# Side-chain choices in a minibinder for a Paenibacillus repeat protein

The target is a tetratricopeptide repeat protein from Paenibacillus, possibly a single domain of it. Its binding site is a helical surface that mixes aromatic, aliphatic and charged side chains.

Target sequence: MRSPTGQPKNMGKLVEMIQNAVSTGRIDVAEQLAGQMDNYLLSELIQSLYKEGYVALAKERLLQIEPRLLREPTPPFLELSLIWAEICYDERNYEEAAPIFEALAEQNPDFAAARFGAASCYLQLAITNLERRIQLYHPPKSEQEKICKYLDDFHQALNLIQASGWHTKWSTTQVRHFPANSSTRLH

Starting binder sequence: GLTPEEIKEAEEALERNLDELAKYTIKLVALLQAPSSDDNQRQILETQSIIVKILSIVLKIIAALDAN

The binder has 68 residues, so every residue numbered above 100 belongs to the target. Its helix 1 lies against Tyr150, Phe154 and Leu160, while helix 2 runs past Arg115, Tyr122 and Arg133. All structures and binding effects here are computed, and none has been tested by experiment. Each trial mutates the running best, initially the starting design.

## Trial 1: Ala22Trp

The Ala22Trp variant ranks lower than the start. On helix 1, alanine only grazes the target's Asp153 and Phe154, and with tryptophan the model finds no reliable binding pose. The rigid indole may be too bulky here.

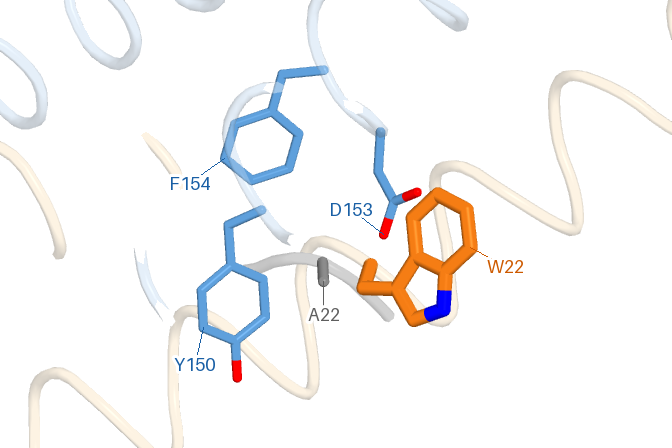
Ala22Trp, with the old side chain in gray, the new one in orange, and target residues Tyr150, Asp153 and Phe154 in blue. In every panel, a dashed line is a polar contact in that particular model; some don't hold up in repeat predictions, and the text doesn't count them.

## Trial 2: Asp66Ile

Asp66Ile reduces predicted binding. The aspartate, late in helix 2, forms a salt bridge with the target's Arg133. Isoleucine has no charge to offer, which may explain why the binder can no longer be placed with confidence.

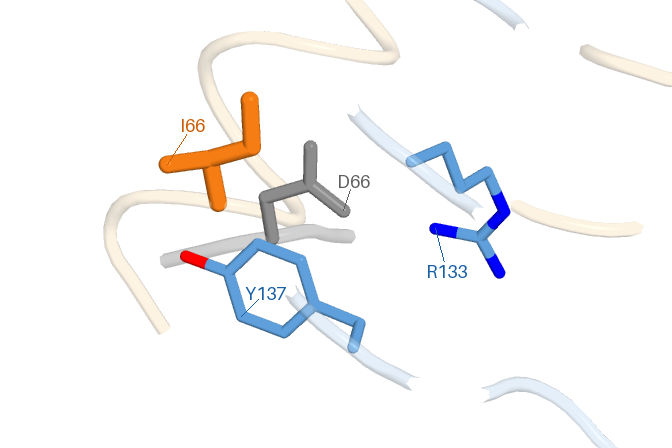
Asp66Ile beside target residues Arg133 and Tyr137.

## Trial 3: Leu14Val

The predicted effect of Leu14Val is negative. Leu14 makes no lasting target contact, so contacts do not explain the loss or the variant's uncertain pose. Valine's lower helix propensity could unsettle helix 1. The start remains the running best.

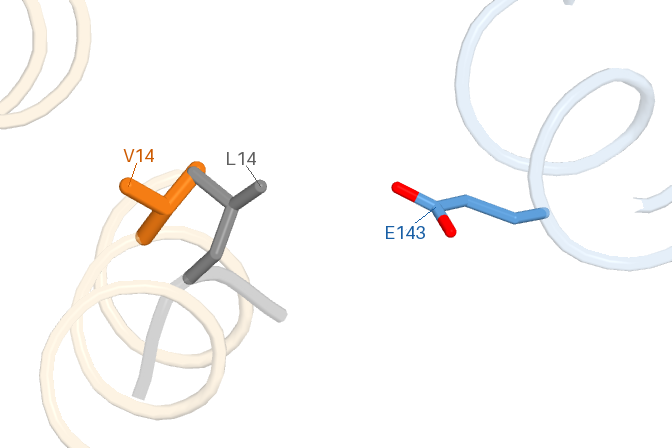
Leu14Val, shown with the target's Glu143.

## Trial 4: Ser56Lys

Ser56Lys improves predicted binding. Serine at this helix 2 position has no steady partner, whereas lysine forms a salt bridge with the target's Glu102 and rests against Tyr122. Its long, positively tipped chain appears to suit an acid beside an aromatic ring.

Nearby packing also shifts: the binder's Gln48 gains Phe116, Val52 gains Ala119, and Leu55 exchanges Ala126 for Leu123. Lys56 is carried forward.

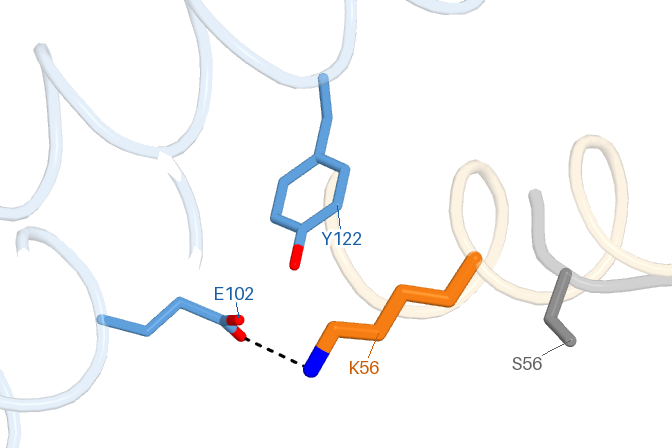
Ser56Lys with target residues Glu102 and Tyr122.

## Trial 5: Ala22Arg and Ile26Arg

Together, Ala22Arg and Ile26Arg give a large predicted gain. In the running best, Ala22 touches the target's Tyr150 and Ile26 has no regular contact. The arginines, one helical turn apart, both form salt bridges with Asp153, and Arg22 also packs against that residue and Tyr150. Elsewhere, hydrogen bonds appear from the binder's Leu45 backbone to Arg115 and from Asp66 to Tyr137.

Charge pairing at Asp153 is the likely benefit, although neither mutation can be credited alone. Both join the running best.

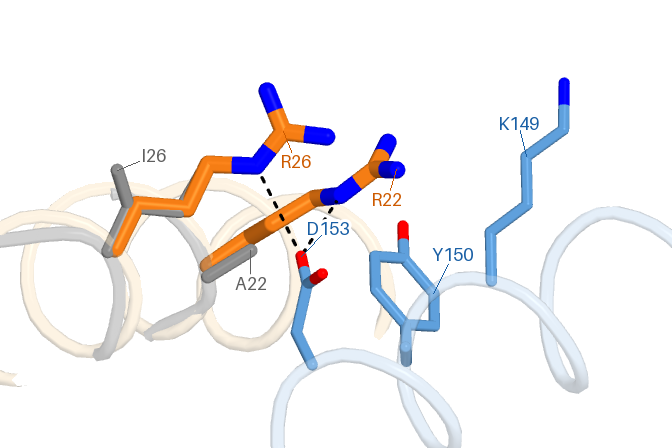
Ala22Arg and Ile26Arg with the target's Lys149, Tyr150 and Asp153.

## Trial 6: Gln48Arg

With Gln48Arg, the design is much less likely to bind, by the model. The glutamine on helix 2 fits against the target's Phe116 and Ala119, while the arginine variant has no dependable pose. A longer, charged side chain may crowd this nonpolar patch or be repelled by Arg115.

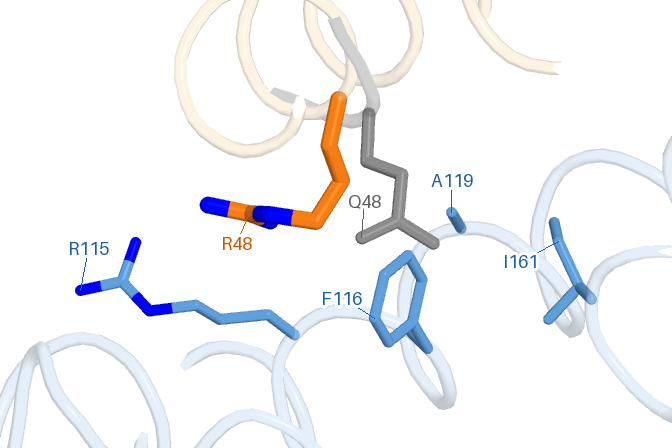
Gln48Arg among target residues Arg115, Phe116, Ala119 and Ile161.

## Trial 7: Ile44Met and Val52Tyr

Combining Ile44Met with Val52Tyr sharply reduces predicted binding. Ile44 sits against the target's Phe116, which methionine only skims. Val52 contacts Ala119 and Tyr122; tyrosine keeps Tyr122 but reaches Glu102 and Ala118 instead of Ala119.

The binder's Asp19 gains packing with Tyr150, but Thr25 loses Asp153, Gln48 loses Ala119, and Leu45 loses its backbone hydrogen bond. The large ring may displace helix 2, though either mutation could be responsible. Neither is kept.

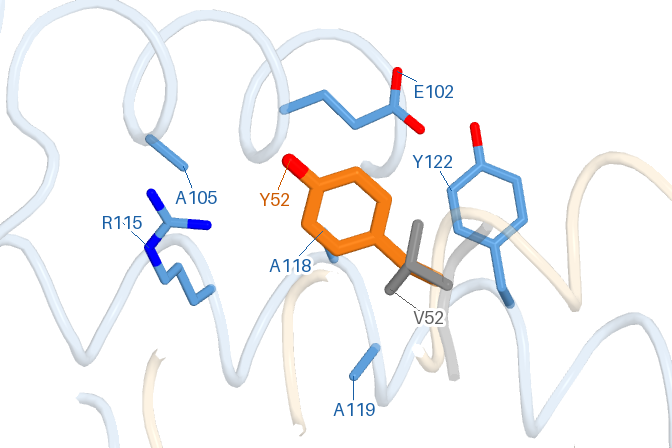
Val52Tyr with target residues including Glu102, Ala118, Ala119 and Tyr122.

## Trial 8: Arg22Ala and Ile62Met

The variant carrying Arg22Ala and Ile62Met ranks lower. Alanine retains contact with the target's Tyr150 but gives up the salt bridge to Asp153, against which Arg26 now packs. On helix 2, methionine keeps isoleucine's contacts with Asn129 and Arg133 and adds Leu130. The missing salt bridge is a plausible cause, but the two effects are not separated.

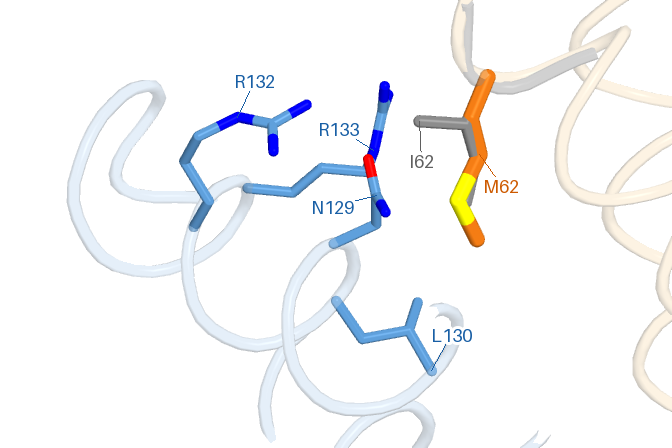
Ile62Met beside the target's Asn129, Leu130, Arg132 and Arg133.

## Trial 9: Asp19Tyr

Asp19Tyr brings a large predicted loss. The aspartate on helix 1 hydrogen-bonds to the target's Tyr150, whereas the new ring hardly meets it. Contact gained between the binder's Leu32 and Phe116 apparently cannot make up for that polar link.

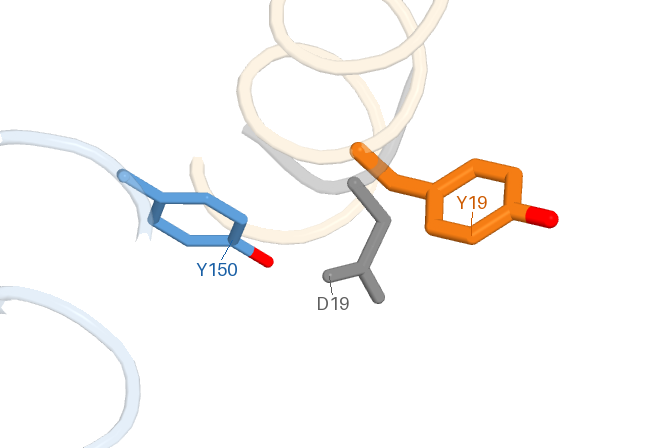
Asp19Tyr and the target's Tyr150.

## Trial 10: Ser49Ala

Ser49Ala leaves predicted binding essentially unchanged. Either side chain on helix 2 only brushes the target's Arg115, suggesting that the hydroxyl contributes little. The running best keeps serine.

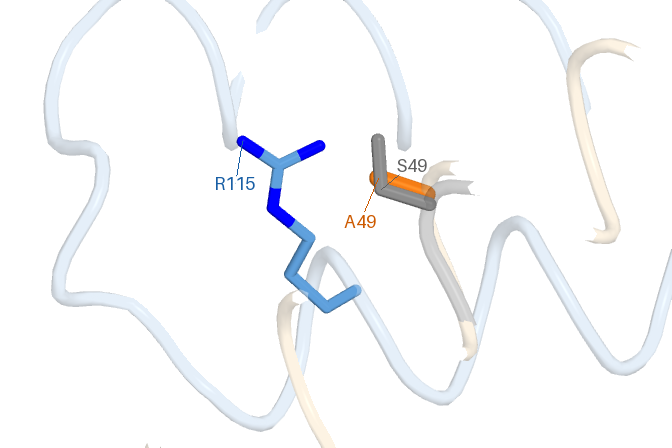
Ser49Ala next to target residue Arg115.

## Trial 11: Glu46Val and Lys56Gly

For Glu46Val with Lys56Gly, the predicted effect is strongly negative. Valine loses only a marginal contact with the target's Arg115. Glycine removes the salt bridge to Glu102 and most of the contact with Tyr122, and it may also loosen helix 2. Along that helix, Leu45 loses its hydrogen bond to Arg115, Leu59 its packing with Asn129, and Ile62 its packing with Arg133. Trial 4 makes the loss of lysine the likelier cause, without excluding Glu46Val.

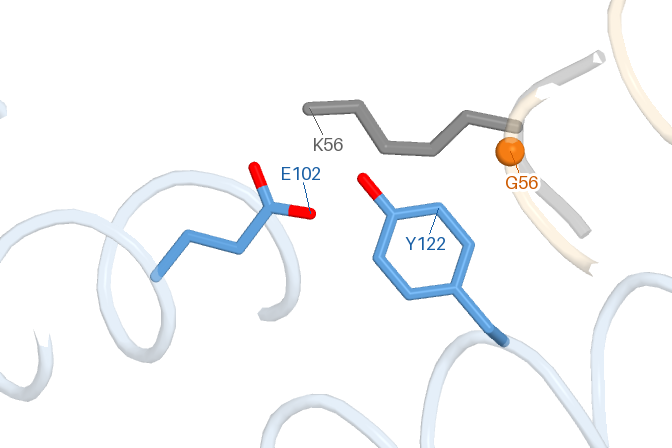
Lys56Gly with the target's Glu102 and Tyr122.

## Trial 12: Arg22Trp and Gln33Ser

A design with Arg22Trp and Gln33Ser ranks far lower. Beforehand, Arg22 engages the target's Tyr150 and Asp153, and Gln33 lies against Leu160; afterward, no convincing pose emerges. Tryptophan cannot form arginine's salt bridge and also fared poorly in trial 1, although shortening residue 33 may add to the loss.

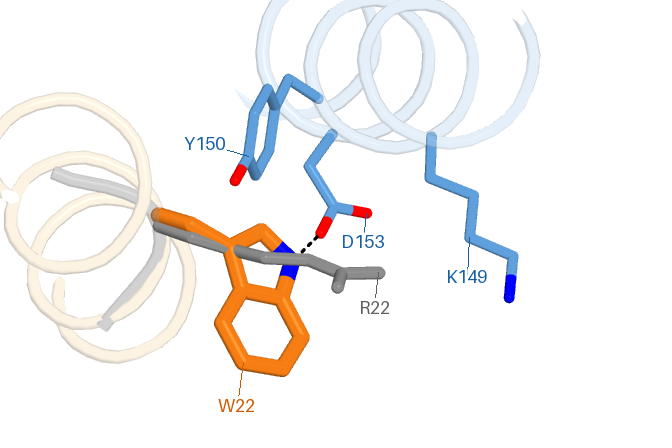
Arg22Trp with target residues Lys149, Tyr150 and Asp153.

## Trial 13: Ile62Ser

Predicted binding is greatly reduced by Ile62Ser. Isoleucine packs against the target's Asn129 and Arg133, and serine hydrogen-bonds to both instead. The binder's Lys56 also loses its packing with Glu102. Because polar groups must give up water to bond with each other, the new bonds probably repay little of the lost nonpolar burial.

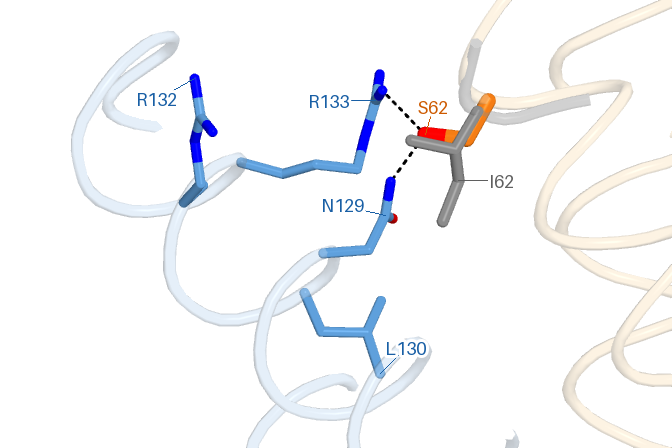
Ile62Ser among the target's Asn129, Leu130, Arg132 and Arg133.

## Trial 14: Asp19Gly

By the model, Asp19Gly makes the design far less likely to bind. The hydrogen bond to the target's Tyr150 disappears, as do those from Leu45 to Arg115 and Asp66 to Tyr137. Glycine may destabilize helix 1, but the similar result with tyrosine points to the missing Tyr150 bond as a shared cause.

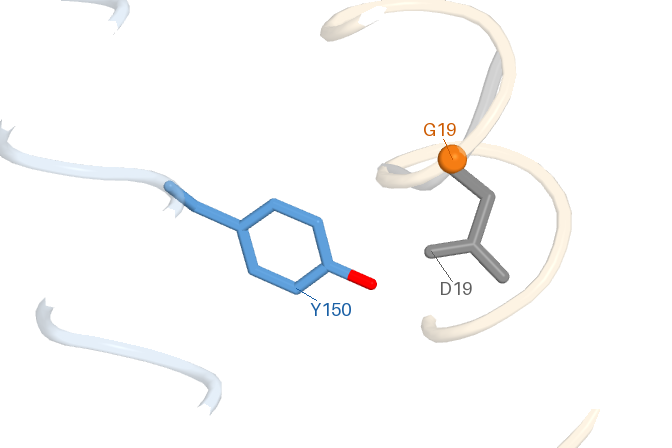
Asp19Gly beside target residue Tyr150.

## Trial 15: Leu21Ala

The predicted effect of Leu21Ala is positive. Alanine preserves leucine's contact from helix 1 to the target's Phe154, and Leu55 on helix 2 regains Ala126. The smaller side chain may let the helices settle more comfortably, although the contacts do not establish this. The variant becomes the running best.

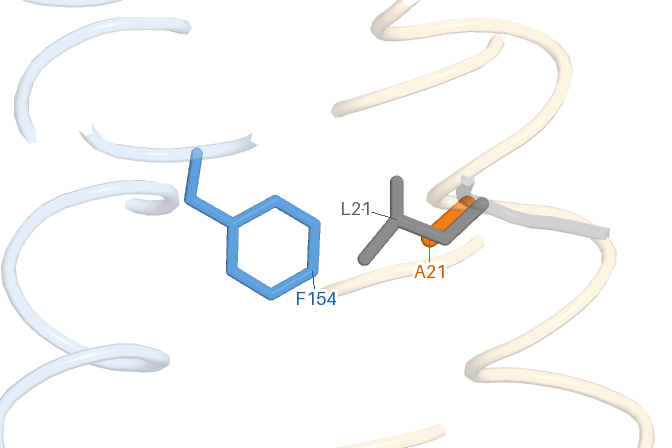
Leu21Ala and target residue Phe154.

## Trial 16: Leu28Ala

The Leu28Ala variant ranks about level with the running best. Leucine on helix 1 makes only glancing contact with the target's Ala157 and Ile161, so little seems lost when alanine falls short of them. Leucine is retained.

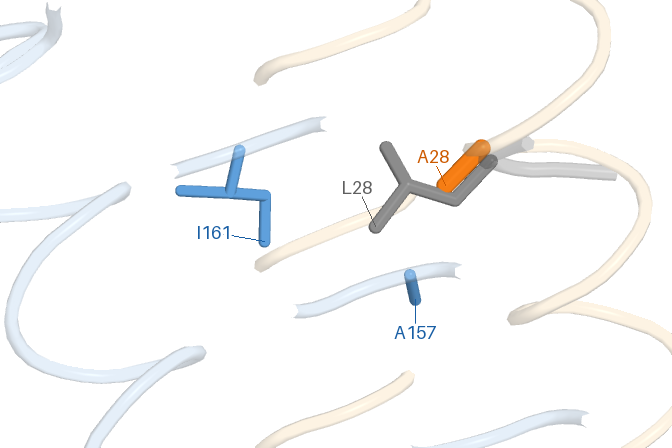
Leu28Ala with the target's Ala157 and Ile161.

## The resulting design

The best design overall comes from trial 15 and carries Leu21Ala, Ala22Arg, Ile26Arg and Ser56Lys. It ranks far higher than the start, and its interface is modeled with confidence.

Final binder sequence: GLTPEEIKEAEEALERNLDEARKYTRKLVALLQAPSSDDNQRQILETQSIIVKILKIVLKIIAALDAN

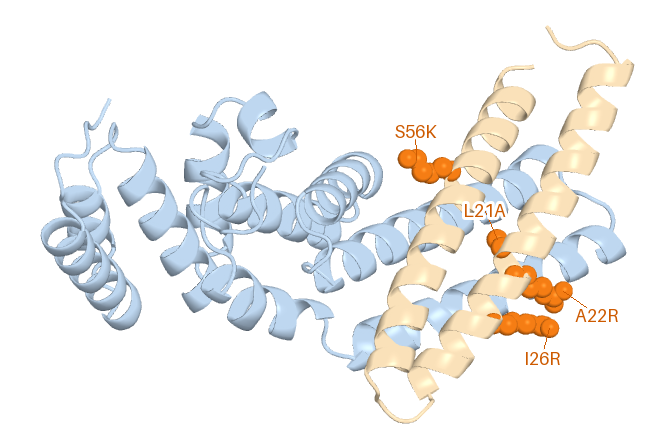
The final complex, with the target in pale blue, the binder in pale orange, and side chains that differ from the start as orange spheres.

## What this target wants from a binder

The predictions favor matched charges: arginines at binder positions 22 and 26 facing Asp153, lysine at 56 reaching Glu102, and aspartate at 66 beside Arg133. They also favor aspartate at 19 as a hydrogen-bond partner for Tyr150.

Among these polar anchors, the preferred packing uses small to medium side chains: alanine at 21 against Phe154, isoleucine at 62 against Asn129 and Arg133, and neutral glutamine at 48 against Phe116 and Ala119. Ile44 and Val52, changed only as a pair, are best kept, while positions 28 and 49 tolerate alanine.

The predictions argue against tryptophan at 22, tyrosine or glycine at 19, arginine at 48, serine at 62, valine at 14, and removing the salt bridges. A new contact alone does not ensure a predicted gain, since it must be weighed against whatever the old side chain provides.